How do you grip a protein surface that offers a strand of backbone, a few greasy side chains and a border of charges? The backbone needs hydrogen-bond partners in register, the greasy groups need covering, and the charges are already comfortable in water. That is the problem at this site on bacterial D,D-heptose 1,7-bisphosphate phosphatase.

The target sequence: MTTTSNKAVFFDRDGTLNVDIDYLHRPEDFIWIEGAKEAIKYVNDKGYLAILVTNQSGVARGYYPEDDVINVYNWMNEELSKIGAHLDALFYCPHHPTGKVLQYAKECTCRKPAAGMVDEACAKFHIDRSKSFLIGDGDRDMECARRAGITGIHYQTGNLLECIKDFC

The starting design, a 78-residue minibinder: DSEERVEVQLPDGGYVLTLIIGTDKLKSGKKRVSAIISLNPPKGQTFSSMSSRSRRALRRQLRRFRRRIARARRRAQQ

In silico complex, binder last:
């Protein structure tokens, strides 16, 4: 098998791309972090796959269905398209060990800080980890990057494009 | 398993650039190198546009960090 390796930027969602309002699951509640759309366009223009990796324990808690996660993702891409940008893929973890919805109430390897979502993306898209990085605002994201063997960029607050400029 | 930490104060009052390099032994016997880069605004402030001087310093330090990461990766493959 011949493969072409890709480079990727993995984005956390809540607190990195959107203002975190706990269990965000509807587009009408979504507020973009300053510079987030422009940051995605920047990584698109630099030839990176832009991949969303997000814990969505609200599904396990019974607050919203998995379809809401996908609907927000599709809405995000509609908004990004207005500036010629896009996300290439969504990976999310709907699980939580103490969740109320039985099928999602479990330990798993995908919930960050575990690296399962990043590992799956790397396998699916033939990603070169040494040329890739993950951007997130939480310690969980940084530990996920560490476990996945990729460079983590710890975003704090403020304009996201200005934070990640020159890392690519 | 090992860890290396580098911290650099950028000019113009306060962005702090941090690199943490970890080297982990895998079950296969191979080693995997990871890196965490943090760029922190001055205490009590949010991330905003940097001065040109600070941005030039940032780019220079990121080149140094990339070489450091690459060196760690080469050592892990030996």
């Amino acid at each position: 098998m011949t493969t072409t390796s890709n480079k990727a930027v993995f984005f956390d969602r809540d607190g990195t791309l959107n203002v975190d309002i706990d269990y965000l699951h509807r587009p009408e509640d979504f507020i973009w972090i300053e510079g987030a759309k422009e940051a995605i366009k920047y990584v698109n223009d630099k030839g990176y796959l832009a991949i969303l990796v997000t814990n969505q324990s609200g599904v396990a808690r019974g607050y919203y269905p998995e379809d809401d996660v996908i609907n927000v993702y599709n809405w995000m891409n509609e908004e990004l398209s207005k500036i010629g940008a896009h996300l290439d893929a969504l990976f999310y973890c709907p699980h939580h060990p103490t969740g109320k919805v039985l099928q999602y109430a479990k330990e798993c390897t995908c919930r960050k800080p575990a690296a399962g979502m990043v590992d799956e993306a790397c396998a699916k898209f033939h990603i070169d980890r040494s040329k890739s990085f993950l951007i997130g605002d939480g310690d969980r994201d940084m530990e996920c990057a560490r476990r996945a063997g990729i460079t983590g960029i710890h975003y704090q607050t403020g304009n996201l494009l200005e934070c990640i400029k020159d890392f690519c | 398993d090992s860890e290396e930490r580098v911290e650099v104060q950028l000019p113009d009052g306060g962005y702090v650039l941090t690199l943490i390099i970890g080297t982990d032994k895998l079950k296969s016997g191979k080693k995997r190198v990871s890196a965490i880069i943090s760029l922190n605004p001055p205490k009590g402030q949010t991330f905003s546009s940097m001065s040109s001087r600070s941005r030039r310093a940032l780019r220079r330090q990121l080149r140094r960090f990339r070489r450091r990461i690459a060196r760690a990766r080469r050592r892990a493959q030996q």

All structures and binding effects here are computed estimates, and only experiments could confirm them.

The binder's third strand pairs with a target strand, its A35 and I37 making backbone hydrogen bonds to target G152 and H154. The binder's helix lies against target D166 and F167. Each step mutates the working design, the best one so far.

What happens with R32Q in the binder's third strand and R55D in its helix?

Prediction: The pair makes a better predicted binder, and both mutations enter the working design. Q32 keeps the arginine's contact with target G149 and adds a hydrogen bond to the backbone of target R147. Binder R55 had touched target K165 and formed salt bridges with E162 and D166, whereas D55 puts a negative charge beside D166. That looks unfavorable, so the glutamine may supply the gain, but this step cannot separate the two.

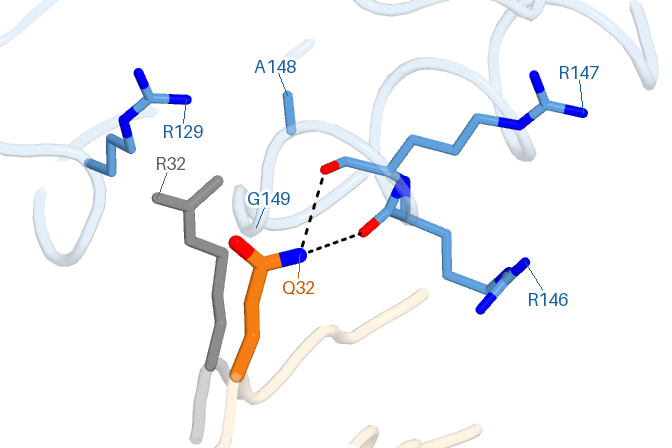
R32Q beside target R129, R146, R147, A148 and G149, with the old side chain gray, the new one orange and target residues blue. The close-ups each come from a single predicted structure, whose polar contacts are dashed; some don't hold up in repeat predictions, and the text doesn't count them.

How does F47M, in a binder loop, fare?

Prediction: It is a poorer predicted binder, so F47 stays. The phenylalanine rests against target C163, while the methionine cannot be placed reliably. Both are hydrophobic, which suggests that the ring's flat, rigid shape matters too.

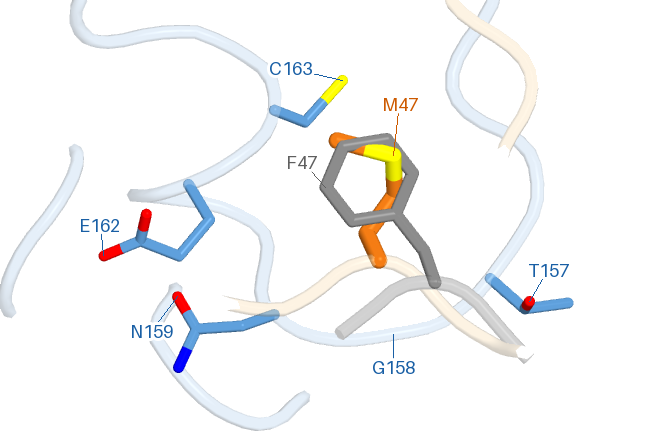
F47M with target T157, G158, N159, E162 and C163.

What does I36S do to the binder's third strand?

Prediction: The result is a much poorer predicted binder. I36 presses against target M142, and the serine's position is uncertain. A small hydroxyl side chain probably cannot replace that hydrophobic contact.

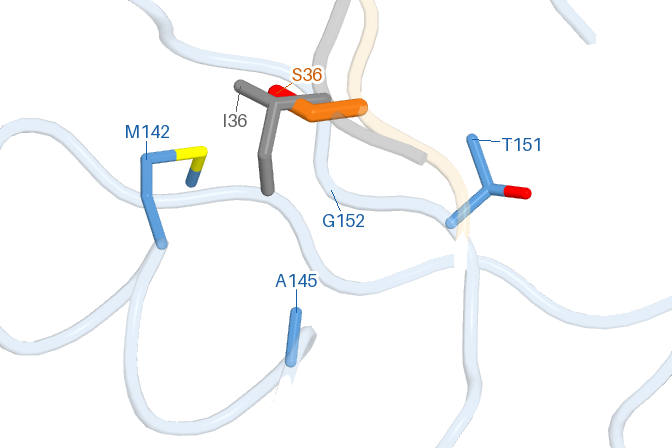
I36S with target M142, A145, T151 and G152.

And I36K at the same position?

Prediction: This too is a much poorer predicted binder. The model offers no dependable arrangement to replace the isoleucine's contact with target M142. With both a short polar residue and a long charged one losing out, the likely requirement is nonpolar bulk.

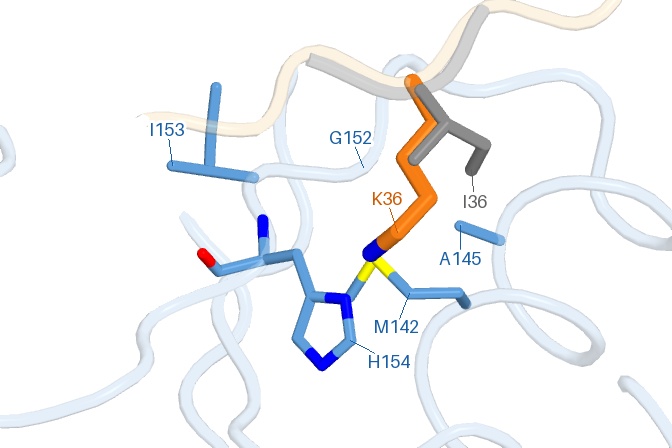
I36K laid onto the earlier design's pose, with target M142, A145, G152, I153 and H154.

What comes of Q32K in the binder?

Prediction: Lysine gives a poorer predicted binder. Q32 hydrogen-bonds to the backbone of target R147 and touches G149, but where the lysine would sit is unclear. A neutral amide may suit this spot better than a positive charge so near the target's arginines.

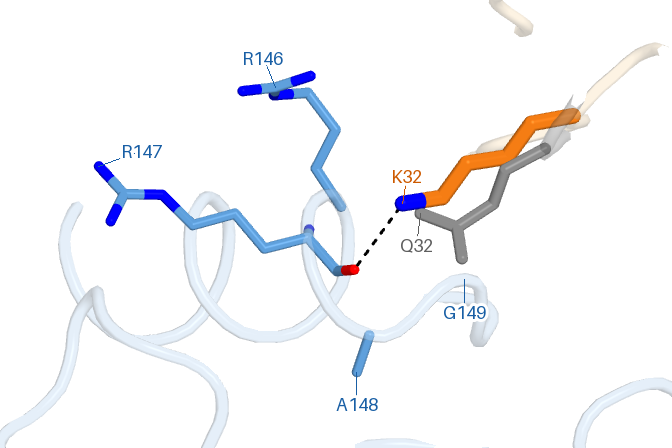
Q32K with target R146, R147, A148 and G149.

How does the binder's third strand take S38L?

Prediction: The variant is a much poorer predicted binder. S38 only grazes target H154, and the leucine has no well-defined placement. So light a contact does not explain the loss, though a larger side chain might crowd the paired strands.

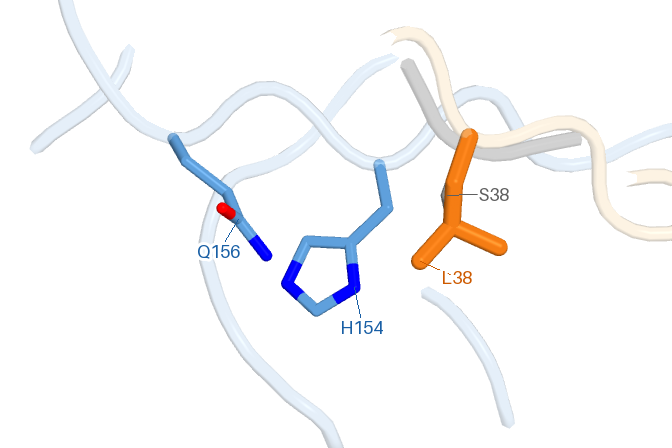
S38L with target H154 and Q156.

What about I37E and L39H together, along that strand?

Prediction: Together they make a much poorer predicted binder. Besides pairing through its backbone, binder I37 nestles against target T151, I153 and F167, while binder L39 just brushes target Q156. Neither replacement is placed with confidence. Burying a carboxylate in that largely nonpolar patch is a plausible cost, but the histidine may contribute.

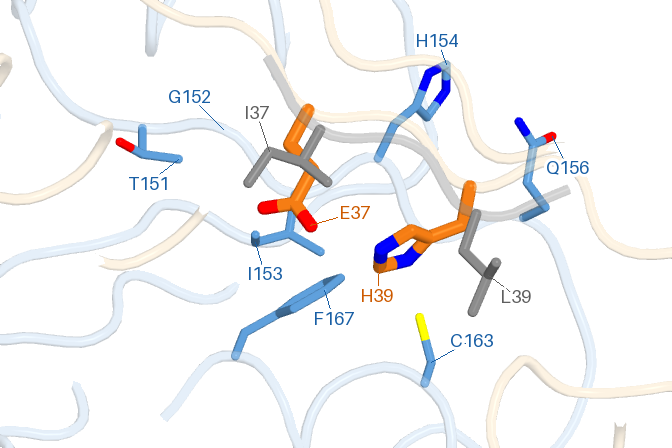
I37E and L39H laid onto the earlier design's pose, with target T151, G152, I153, H154, Q156, C163 and F167.

Where does S38Q leave the binder?

Prediction: It becomes a much poorer predicted binder. The serine's faint contact with target H154 gives way to an uncertain pose. Polar glutamine fares like nonpolar leucine, hinting that size or shape matters more here than polarity.

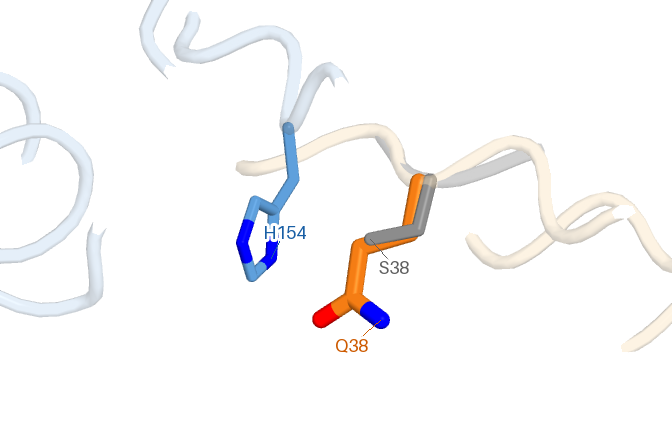
S38Q with target H154.

What follows from D24H in the binder's second strand plus R73P in its helix?

Prediction: The double mutant is a poorer predicted binder. D24 forms a salt bridge with target R146, and R73 lies against target S130 and hydrogen-bonds to its backbone. The new residues' contacts cannot be read reliably. Histidine removes the negative charge and proline tends to disrupt helices, so either could be responsible.

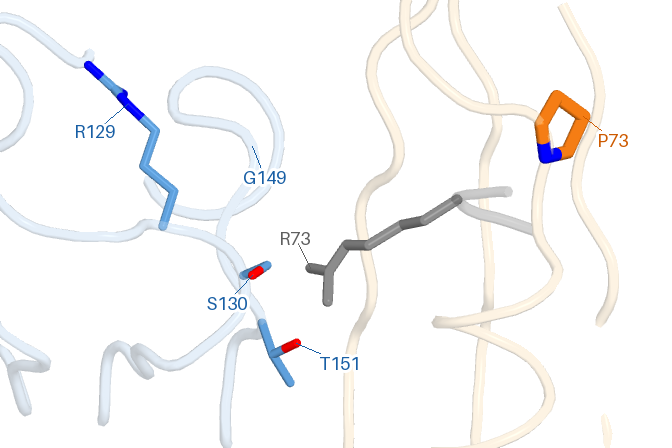
R73P laid onto the earlier design's pose, with target R129, S130, G149 and T151.

What is the effect of G22F, in the binder's second strand?

Prediction: This is a much better predicted binder, and it becomes the working design. The glycine has no lasting contact with the target, but F22 lies against target R146. An aromatic ring can cover an arginine's aliphatic stem or attract its charged end, and either could explain the gain. Elsewhere, binder S34 picks up a contact with target G149, while binder L58 loses one with target D166.

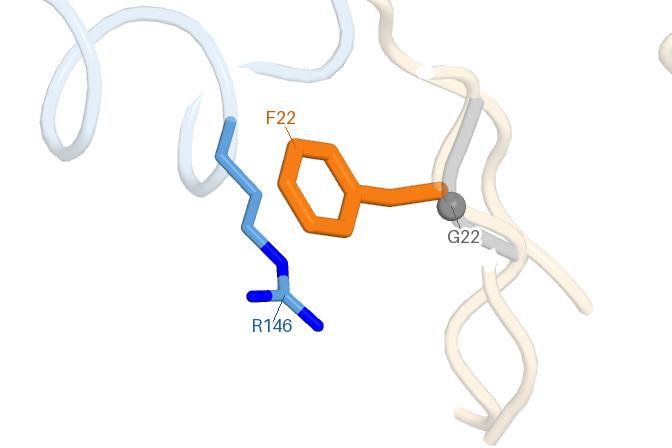
G22F with target R146.

How does the binder's loop respond to F47S?

Prediction: Serine yields a much poorer predicted binder. In the working design, F47 sits against target E162 and C163, and the serine finds no clear position. The loss exceeds the earlier one with methionine, perhaps because serine gives up hydrophobic bulk as well as the ring.

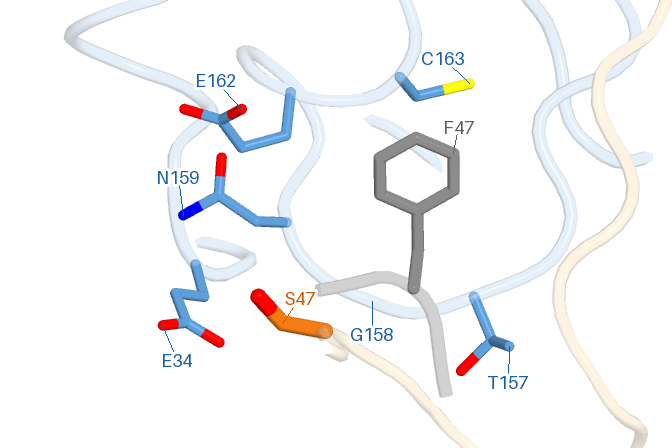
F47S laid onto the earlier design's pose, with target E34, T157, G158, N159, E162 and C163.

What if Q32R restores the binder's original arginine?

Prediction: The reversion is a much poorer predicted binder. Q32 now hydrogen-bonds to the backbones of target R146 and R147 while touching G149, whereas the arginine's placement is unresolved. Because binder D55 stays put, this isolates the value of glutamine, at least with F22 present. As with lysine, positive charge seems unwelcome here.

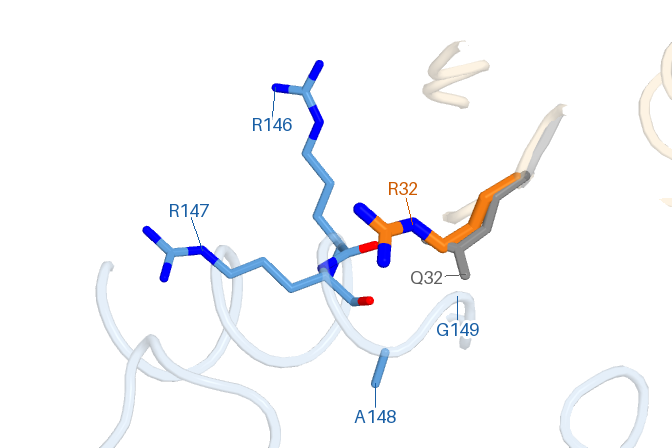
Q32R laid onto the earlier design's pose, with target R146, R147, A148 and G149.

How do binder mutations F22M and I37Y work out in combination?

Prediction: They produce a much poorer predicted binder. F22 covers target R146, and I37 meets target T151 and F167 from within the strand pairing. Neither newcomer can be located with confidence. Methionine lacks the ring and tyrosine may be too large, but the blame cannot be divided.

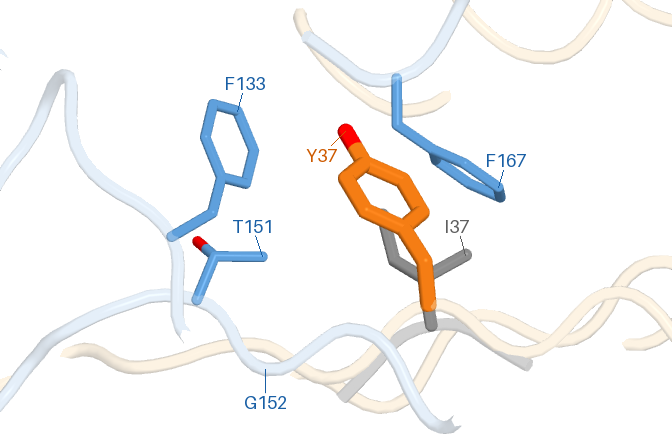
I37Y with target F133, T151, G152 and F167.

What does the binder's F22T do on its own?

Prediction: It is a much poorer predicted binder. Threonine makes no persistent contact where phenylalanine met target R146, and binder S34 loses its contact with target G149. Both contacts arrived with G22F, which supports the idea that the large ring helps seat this part of the sheet.

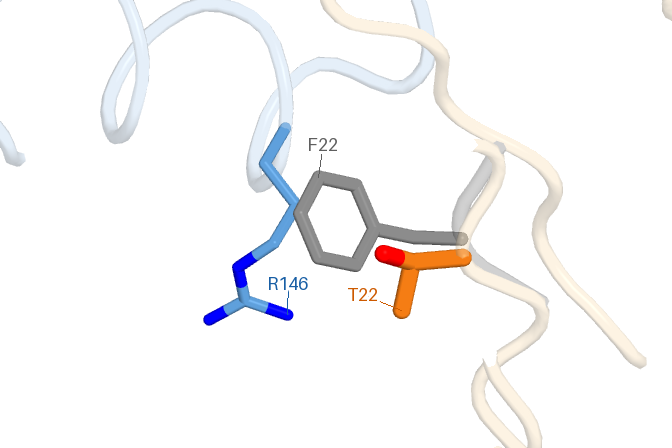
F22T with target R146.

What about S28N, in the loop between the binder's second and third strands?

Prediction: Asparagine gives a better predicted binder and joins the working design. Neither residue touches the target consistently, so the contacts do not explain the gain. Asparagine often suits turns and might steady the loop, but that is conjecture.

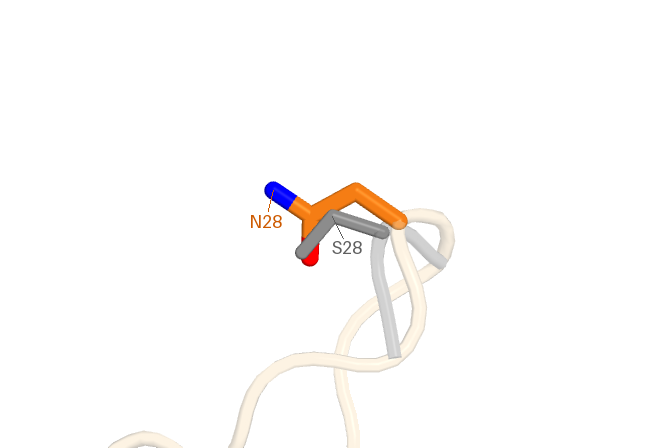
S28N, with no target residue close enough to be drawn.

How does S38H play out in the binder's third strand?

Prediction: The mutant is a poorer predicted binder, and S38 stays. Serine only skims target H154 and Q156, while histidine both leans on H154 and hydrogen-bonds to it. Those added contacts do not account for the loss. They may partly offset a cost of bulk, since leucine and glutamine lose more in their steps.

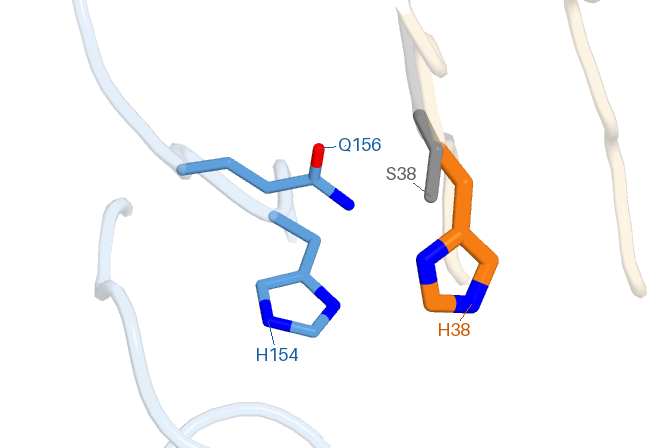
S38H with target H154 and Q156.

What does T46I bring to the binder loop that carries F47?

Prediction: A much poorer predicted binder results. T46 makes only glancing contact with target G158, and the isoleucine's position is in doubt. The contacts say little about why, though the hydroxyl might help shape the loop.

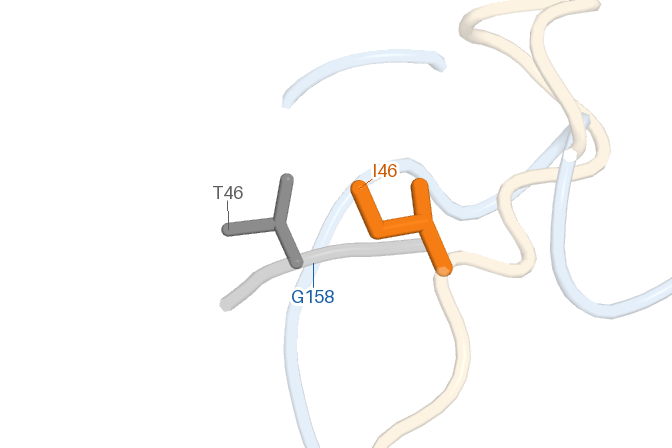
T46I laid onto the earlier design's pose, with target G158.

What happens when the binder takes F22S and Q32K at once?

Prediction: The combination is a much poorer predicted binder. It removes both the ring on target R146 and the amide bonded to the backbones of target R146 and R147, with no trustworthy pose for either substitute. Earlier single mutations at these positions suggest that both changes hurt.

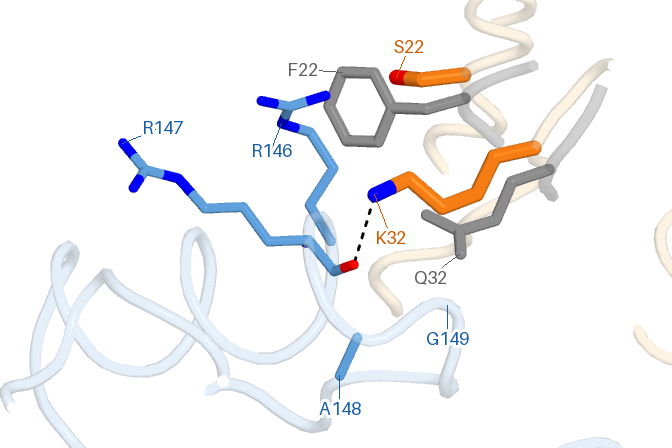
Q32K and F22S with target R146, R147, A148 and G149.

The best design overall carries G22F, S28N, R32Q and R55D. It is a much better predicted binder than the starting design, and its interface is modelled with confidence.

Its sequence: DSEERVEVQLPDGGYVLTLIIFTDKLKNGKKQVSAIISLNPPKGQTFSSMSSRSDRALRRQLRRFRRRIARARRRAQQ

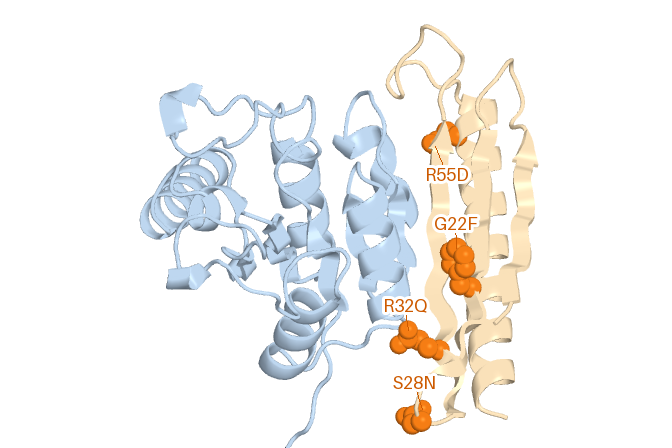
The whole final complex, with the target pale blue, the binder pale orange and side chains that differ from the start as orange spheres.

For this target, the predictions favor a binder strand that pairs with target G152 and H154 and carries nonpolar side chains: I36 for target M142, and I37 for target T151, I153 and F167. They favor aromatic rings at binder position 22, against target R146, and at 47, against target E162 and C163. At binder position 32 they prefer a neutral glutamine that can reach the target's backbone. Binder D24 keeps its salt bridge to target R146 and binder L62 covers target D166 and F167, though neither is tested alone. The binder's N28 helps for unclear reasons, and the worth of its D55 is unknown.

In the binder, the predictions argue against polar or charged residues at 36 and probably 37, positive charge at 32, small residues at 22 or 47, and isoleucine at 46. They also favor keeping serine at 38, even over a larger side chain that adds contacts.